Editing a nanobody against nucleoid-associated protein E3V55_01005

A glycine, the first of three in a row, marks the site on this bacterial target, nucleoid-associated protein E3V55_01005. With no side chain, it leaves the backbone of its loop accessible beside a helix bearing both hydrophobic and charged residues.

Target sequence: MKFDIDNILQQAQKMQSQLEKVQKELEEVEVEGSAGGGMVTVKVNGKQELTAIKIEPEVLSEDVEMLEDLVLAAINQAISRSKQSAEEHMQKVTGGLMGNLPGGMKMPFPGS

Starting nanobody sequence: EVQLVESGGGLVQAGGSLRLSCVASGITIASREHAWYRQPPGNERDWVATIYGRYIRYADSVKGRFTVSRDNAKNTLYLQMNSLEPEDTATYYCWDQLLDIWGQGTLVTVSS

Predicted structure:
Amino acid sequence: MKFDIDNILQQAQKMQSQLEKVQKELEEVEVEGSAGGGMVTVKVNGKQELTAIKIEPEVLSEDVEMLEDLVLAAINQAISRSKQSAEEHMQKVTGGLMGNLPGGMKMPFPGS
Amino acid sequence: EVQLVESGGGLVQAGGSLRLSCVASGITIASREHAWYRQPPGNERDWVATIYGRYIRYADSVKGRFTVSRDNAKNTLYLQMNSLEPEDTATYYCWDQLLDIWGQGTLVTVSS
């Protein structure tokens, strides 16, 4: 019985390259969360990194605690949507990767 | 399972009133942001009102006529609609901000 070490290494390098591609694709995914009927909006990429926040001036008439609550609500929705988007992207890649992995090993997900 | 179920829609003459209800199960309404939206026939879904603790906002088209409230003991969100106009004709939906889930909707028809 001969093991082809070069073939195994080549397959591992291919999987690593595919994971790097997925990571770059997730950076380009953008989702948004909002709260207060659109008074606070937050943008997040597929890696759950916050990229923008917009607070409408009307919200500034509320006390600080209310503003903090609205910001948290918008962020939590944005993160939830980012997790869903990343999971969808990873399901597409994982389906291909799971077919290439011995024994059905799982690959780690970014952002989970 | 998390569900939102709207009720209280129907046919009403212009100038009349209706109260819509949204009963939640699987979540506690009290600590979350919720909203009412409406979808006029053949149009996109429009924001109507938001409630999050003591923070309440209304679309300009319904200010002074509509009131959103909740009954925490019944885990129920309400929309009191007064001085109804034919332009208020729509299917009304309640929405949970965090989970981004909708009820099935309840039809409101305002006749002239």
């Amino acid at each position: 019985m001969k093991f082809d070490i070069d073939n195994i290494l080549q397959q591992a390098q291919k999987m690593q390259s595919q994971l790097e591609k997925v990571q770059k694709e997730l950076e380009e995914v953008e989702v948004e969360g909002s709260a207060g009927g659109g008074m606070v909006t937050v943008k997040v990429n597929g890696k759950q990194e916050l990229t923008a926040i917009k607070i409408e001036p009307e919200v500034l008439s509320e006390d600080v605690e209310m503003l903090e609550d609205l910001v948290l609500a918008a962020i939590n929705q944005a993160i939830s949507r980012s997790k869903q988007s990343a999971e969808e992207h990873m399901q597409k890649v994982t389906g291909g990767l799971m077919g290439n992995l011995p024994g059905g090993m799982k690959m780690p997900f970014p952002g989970s | 399972e998390v569900q939102l179920v709207e009720s209280g829609g129907g046919l009403v003459q212009a100038g009349g009133s209706l109260r819509l209800s949204c009963v939640a199960s699987g979540i506690t309404i009290a600590s979350r942001e919720h909203a009412w939206y409406r979808q006029p026939p053949g149009n996109e879904r429009d924001w109507v009102a938001t409630i999050y603790g003591r923070y309440i906002r209304y679309a300009d088209s319904v200010k002074g006529r509509f009131t959103v409230s909740r009954d925490n003991a019944k885990n129920t969100l309400y929309l009191q609609m007064n001085s109804l106009e034919p332009e208020d004709t729509a299917t009304y939906y309640c929405w949970d901000q965090l989970l981004d889930i909708w009820g099935q909707g309840t039809l409101v028809t305002v006749s002239s």

Every structure and outcome here is computed from a modelled interface rather than measured. Numbering is sequential along each chain, not by an antibody scheme. All edits are in the binder, and each candidate is made from and compared with the baseline, the best design so far.

1. What follows from Y to K at position 55 and R to G at position 57, both in CDR2? Prediction: The candidate ranks far worse. In the baseline, Y55 rests against target G36, E62, M66 and L70, while R57 touches target M39 and hydrogen-bonds to the glycine loop's backbone. The candidate has no reliable pose, and either loss could be responsible.

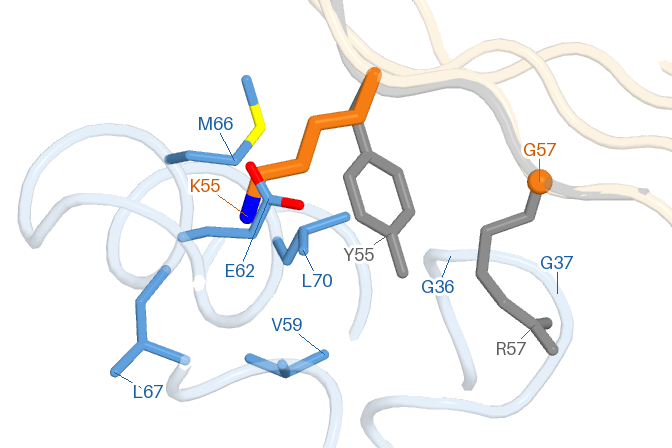
Y to K at position 55 and R to G at position 57, overlaid on the earlier pose near target G36, G37 and M66, with old side chains gray, new ones orange and target residues blue. Dashes in these pictures mark polar contacts in a single prediction; some don't hold up in repeat predictions, and the text doesn't count them.

2. How does L to D at position 98, in CDR3, fare? Prediction: Its rank is about the same, and the baseline stays. L98 lies against target N76, whereas aspartate makes no lasting contact, suggesting that this packing contributes little.

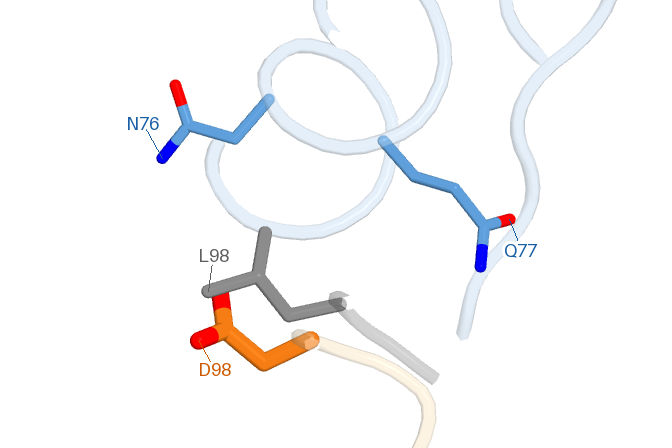
L to D at position 98, beside target N76 and Q77.

3. What does E to D at position 33, in CDR1, do? Prediction: Predicted affinity is far lower. E33 touches target A35 and hydrogen-bonds to the target G36 backbone, but the candidate cannot be placed confidently. Aspartate keeps the charge, so its shorter reach is the likely problem.

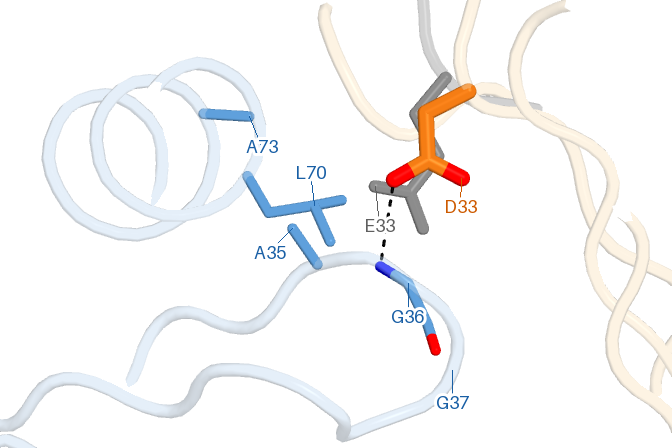
E to D at position 33, near target A35 and G36.

4. What about L to W at position 98? Prediction: It ranks lower. Tryptophan meets target N76 just as leucine does, so the contacts do not explain the drop.

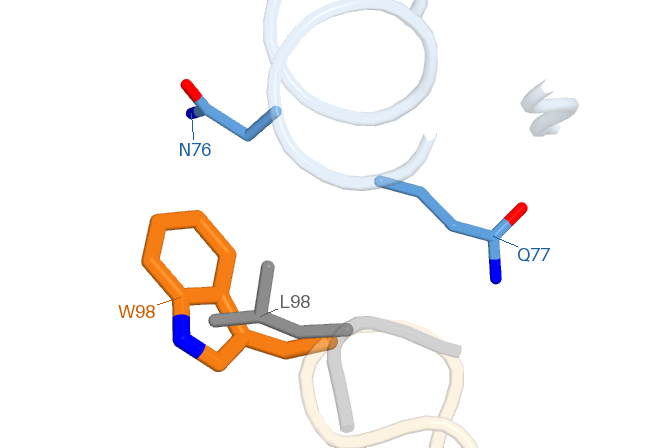
L to W at position 98, beside target N76 and Q77.

5. How do Y to F at position 55 and R to Y at position 57 fare? Prediction: Binding is far less likely, by the model. No dependable pose emerges. Phenylalanine preserves a ring for target M66 and L70, so suspicion falls on losing arginine's hydrogen bonds to target G36 and G37, though neither edit is isolated.

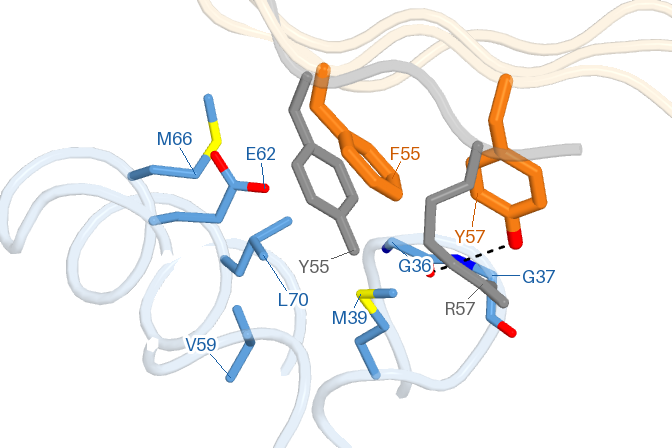
Y to F at position 55 and R to Y at position 57, near target G36, M39 and M66.

6. What follows from R to Y at position 54 and Q to L at position 97? Prediction: The pair ranks far worse. Baseline R54 forms a salt bridge with target D63, and Q97 hydrogen-bonds to the backbone of target S34 and A73. Tyrosine lacks the charge and leucine the amide, and the new pose is uncertain.

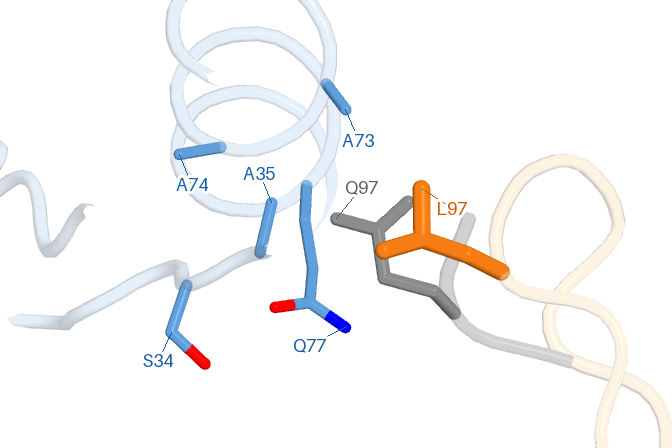
Q to L at position 97, near target S34, A73 and Q77.

7. What about L to I at position 98 with D to S at position 100? Prediction: Predicted affinity is much lower. The model finds no convincing placement. Serine cannot keep D100's salt bridge to target R81, a plausible cause, although isoleucine's different branching beside target N76 may contribute.

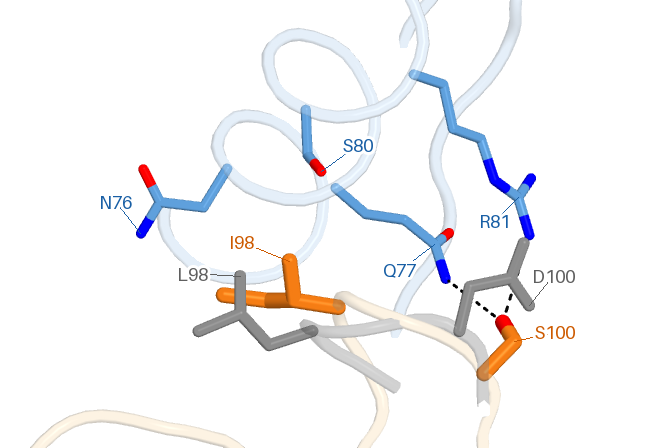
L to I at position 98 and D to S at position 100, near target N76 and R81.

8. What does R to H at position 54 do? Prediction: The rank is essentially unchanged, and the edit is not kept. The salt bridge to target D63 gives way to packing against target M66, so that bridge appears replaceable.

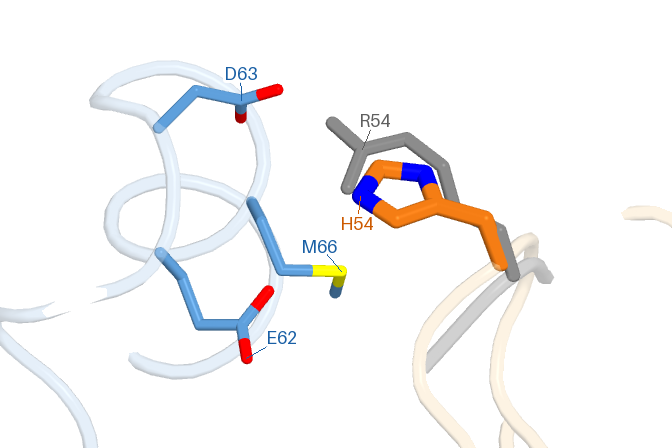
R to H at position 54, near target D63 and M66.

9. How do Y to S at position 52 and R to E at position 54 fare? Prediction: They rank about level with the baseline, which stays. Serine only grazes target D69, L70 and A73, where tyrosine packs, and several binder contacts with target G36 disappear. Position 54 trades its salt bridge for a backbone hydrogen bond to target D69, and binder L98 reaches target Q77, perhaps compensating.

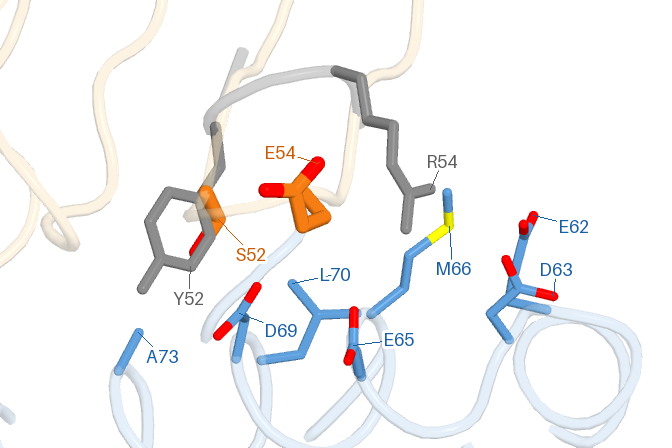
Y to S at position 52 and R to E at position 54, near target D63, D69 and L70.

10. What comes of Y to R at position 55 and D to V at position 100? Prediction: The candidate ranks far lower. Its pose is unresolved. It gives up both the ring against target M66 and L70 and the acid paired with target R81, and their effects cannot be separated.

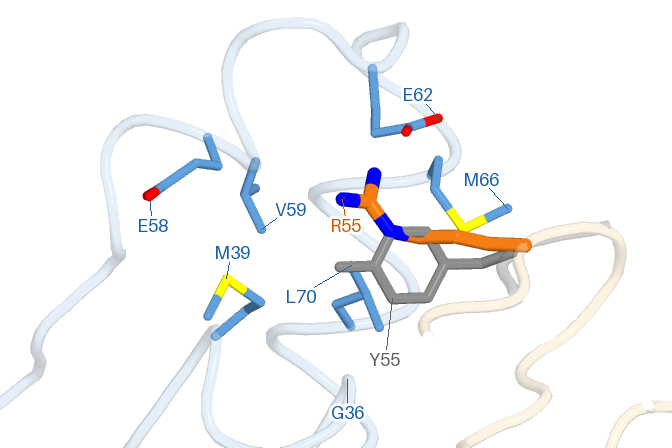
Y to R at position 55, overlaid on the earlier pose near target E62, M66 and L70.

11. What about R to P at position 57 with L to R at position 98? Prediction: Binding is less likely, by the model. No trustworthy pose results. Proline cannot donate arginine's hydrogen bonds to target G36 and G37, which may matter, as may the new charge near target N76.

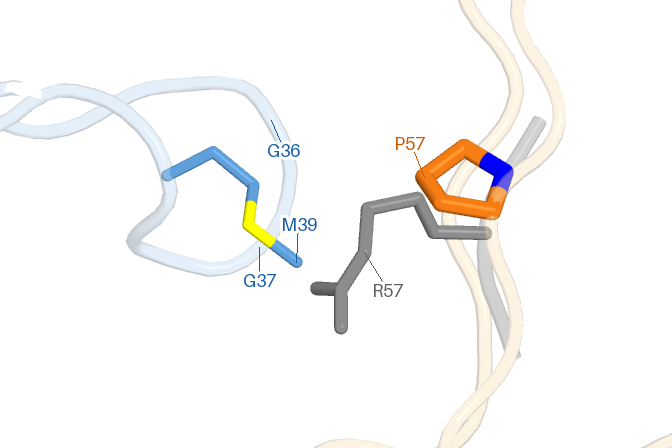
R to P at position 57, near target G36, G37 and M39.

12. What does Q to M at position 97 do? Prediction: Predicted affinity is far lower. The model cannot settle on a placement. Methionine is similar in size but has no amide, suggesting that the backbone of target S34 and A73 needs a hydrogen-bonding partner as well as packing.

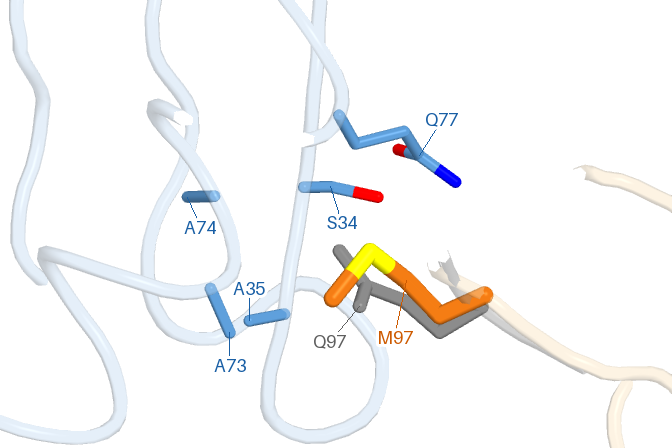
Q to M at position 97, overlaid on the earlier pose near target S34, A73 and Q77.

13. How do Y to I at position 52 and Q to D at position 97 fare? Prediction: They rank worse. The pose shifts, with isoleucine touching target A35 and L70, and binder E33 losing its packing on target A35. Aspartate hydrogen-bonds to target Q77 but not to the S34 or A73 backbone. New contacts from binder R54 and L98 apparently fail to compensate.

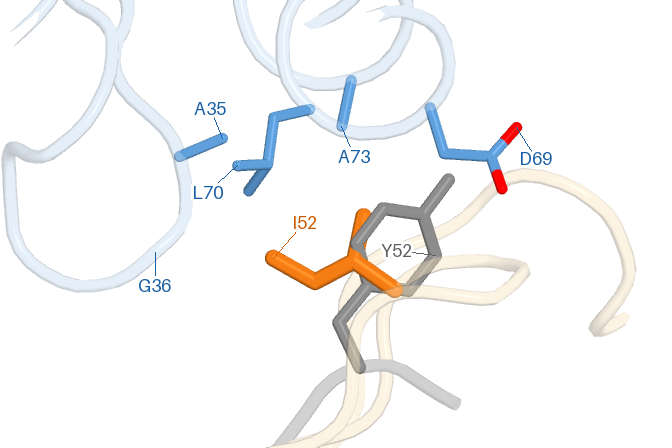
Y to I at position 52, near target A35, L70 and A73.

14. What follows from R to E at position 57 and Q to T at position 97? Prediction: The candidate ranks much lower. Its placement is unreliable. Glutamate cannot donate hydrogen bonds to the target's glycine loop, and threonine may be too short to reach target S34; either could explain the result.

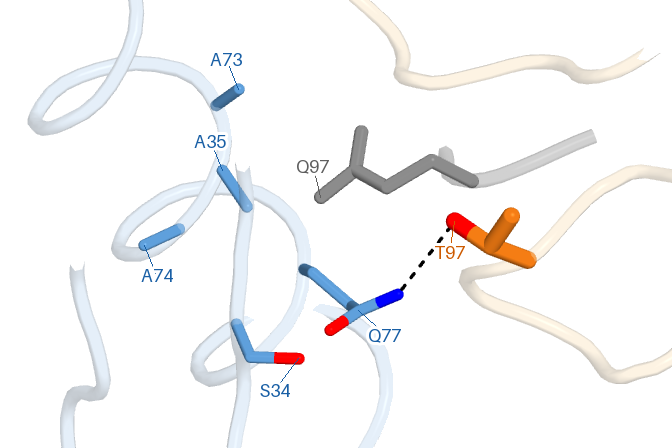
Q to T at position 97, near target S34, A73 and Q77.

15. What comes of G to K at position 53 and Y to F at position 55? Prediction: Predicted affinity is higher, and both edits enter the baseline. Where glycine has no stable contact, lysine lies against target D69 and forms a salt bridge. F55 retains tyrosine's contacts, and binder Y52 gains target M66. The added charge pair is a plausible reason, but neither edit is tested alone.

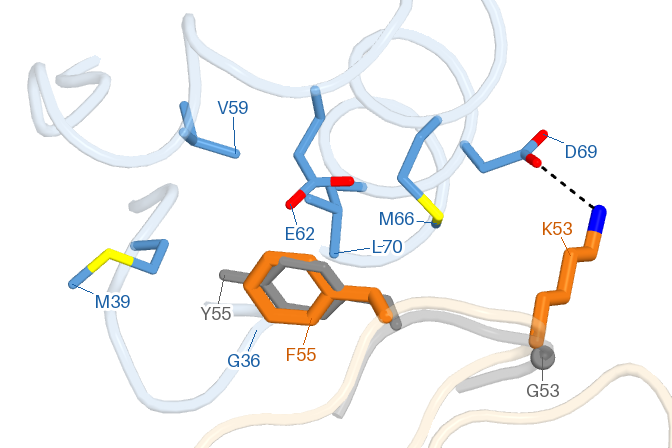
G to K at position 53 and Y to F at position 55, near target M66, D69 and L70.

16. What about E to S at position 33 with R to K at position 54? Prediction: The pair ranks far worse. Contacts from these positions to target A35, G36 and D63 vanish, and binder Y52 leaves target M66. Since other candidates tolerate losing the D63 bridge, shortening E33 is the likelier cause.

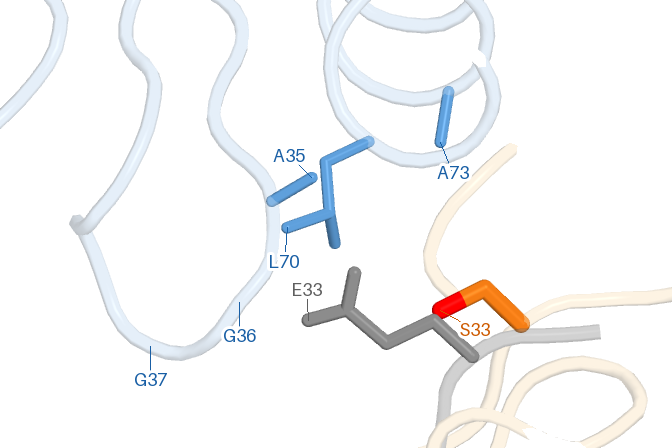
E to S at position 33, near target A35 and G36.

17. How do T to S at position 50 and Y to F at position 52 fare? Prediction: The rank hardly moves, and neither is kept. Serine only brushes target G36, where threonine packs, and binder L98 leaves target N76. Phenylalanine keeps tyrosine's packing but loses the hydrogen bond to the target D69 backbone, so the hydroxyl seems dispensable.

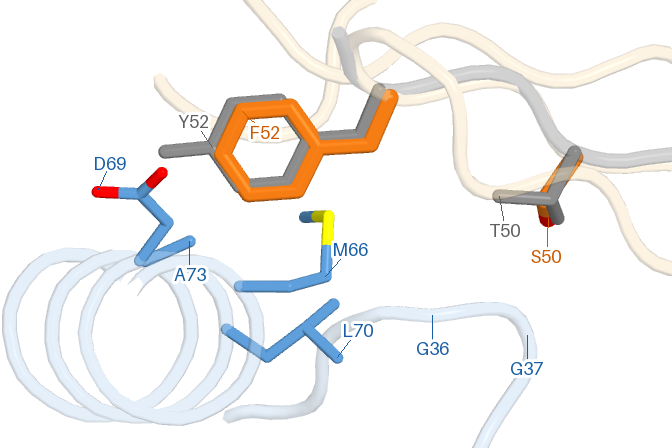
T to S at position 50 and Y to F at position 52, near target G36, D69 and L70.

18. What follows from Y to N at position 52 and Q to N at position 97? Prediction: Predicted affinity is similar, and the baseline stays. N52 touches only target D69. Binder K53 loses that residue and T50 loses target G36, while binder R54 gains target E65 and E68. N97 loses target A73 but still hydrogen-bonds to target S34 and Q77, suggesting that a shorter amide can serve.

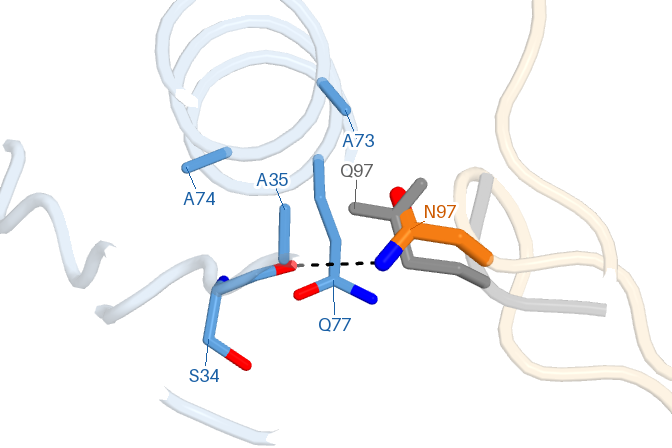
Q to N at position 97, near target S34, A73 and Q77.

19. What does D to E at position 100 do? Prediction: It ranks higher and becomes the baseline. Glutamate preserves the salt bridge to target R81 and adds packing against target Q77, probably through its extra methylene group.

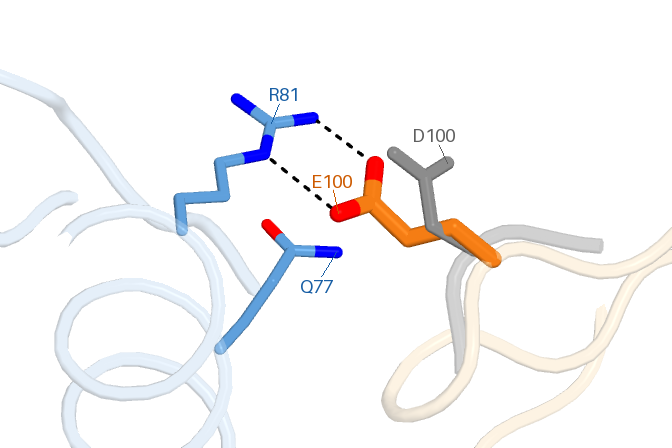
D to E at position 100, beside target Q77 and R81.

Candidate 19 is the best overall, carrying G to K at position 53, Y to F at position 55 and D to E at position 100. It ranks far better than the start, with moderate confidence in its predicted interface.

Final sequence: EVQLVESGGGLVQAGGSLRLSCVASGITIASREHAWYRQPPGNERDWVATIYKRFIRYADSVKGRFTVSRDNAKNTLYLQMNSLEPEDTATYYCWDQLLEIWGQGTLVTVSS

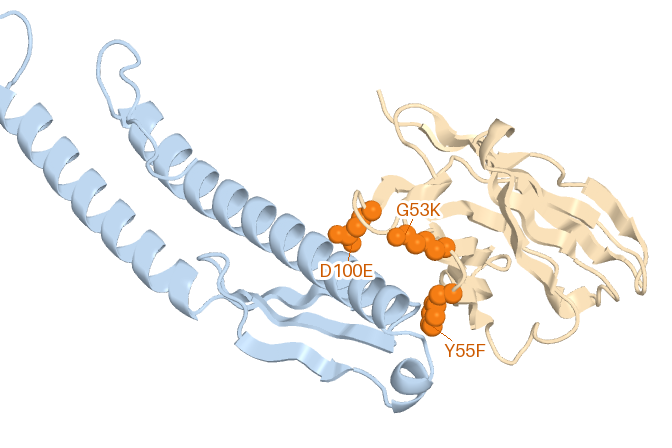
The final complex, with the target pale blue, the binder pale orange and side chains that differ from the start as orange spheres.

For this target, the predictions favor polar side chains that reach its backbone: glutamate at binder position 33 for target G36, and an amide at 97 for target S34. They also favor glutamate at 100 for target Q77 and R81. Evidence from paired edits supports lysine at 53 opposite target D69, an aromatic ring at 55 against target M66 and L70, and arginine at 57, which in the final model rests against target M39.

Binder positions 50, 52, 54 and 98 tolerate some substitutions. The predictions argue against shortening E33, removing the amide at 97 or placing tryptophan at 98 and, less directly, against losing the ring at 55, the arginine at 57 or the negative charge at 100.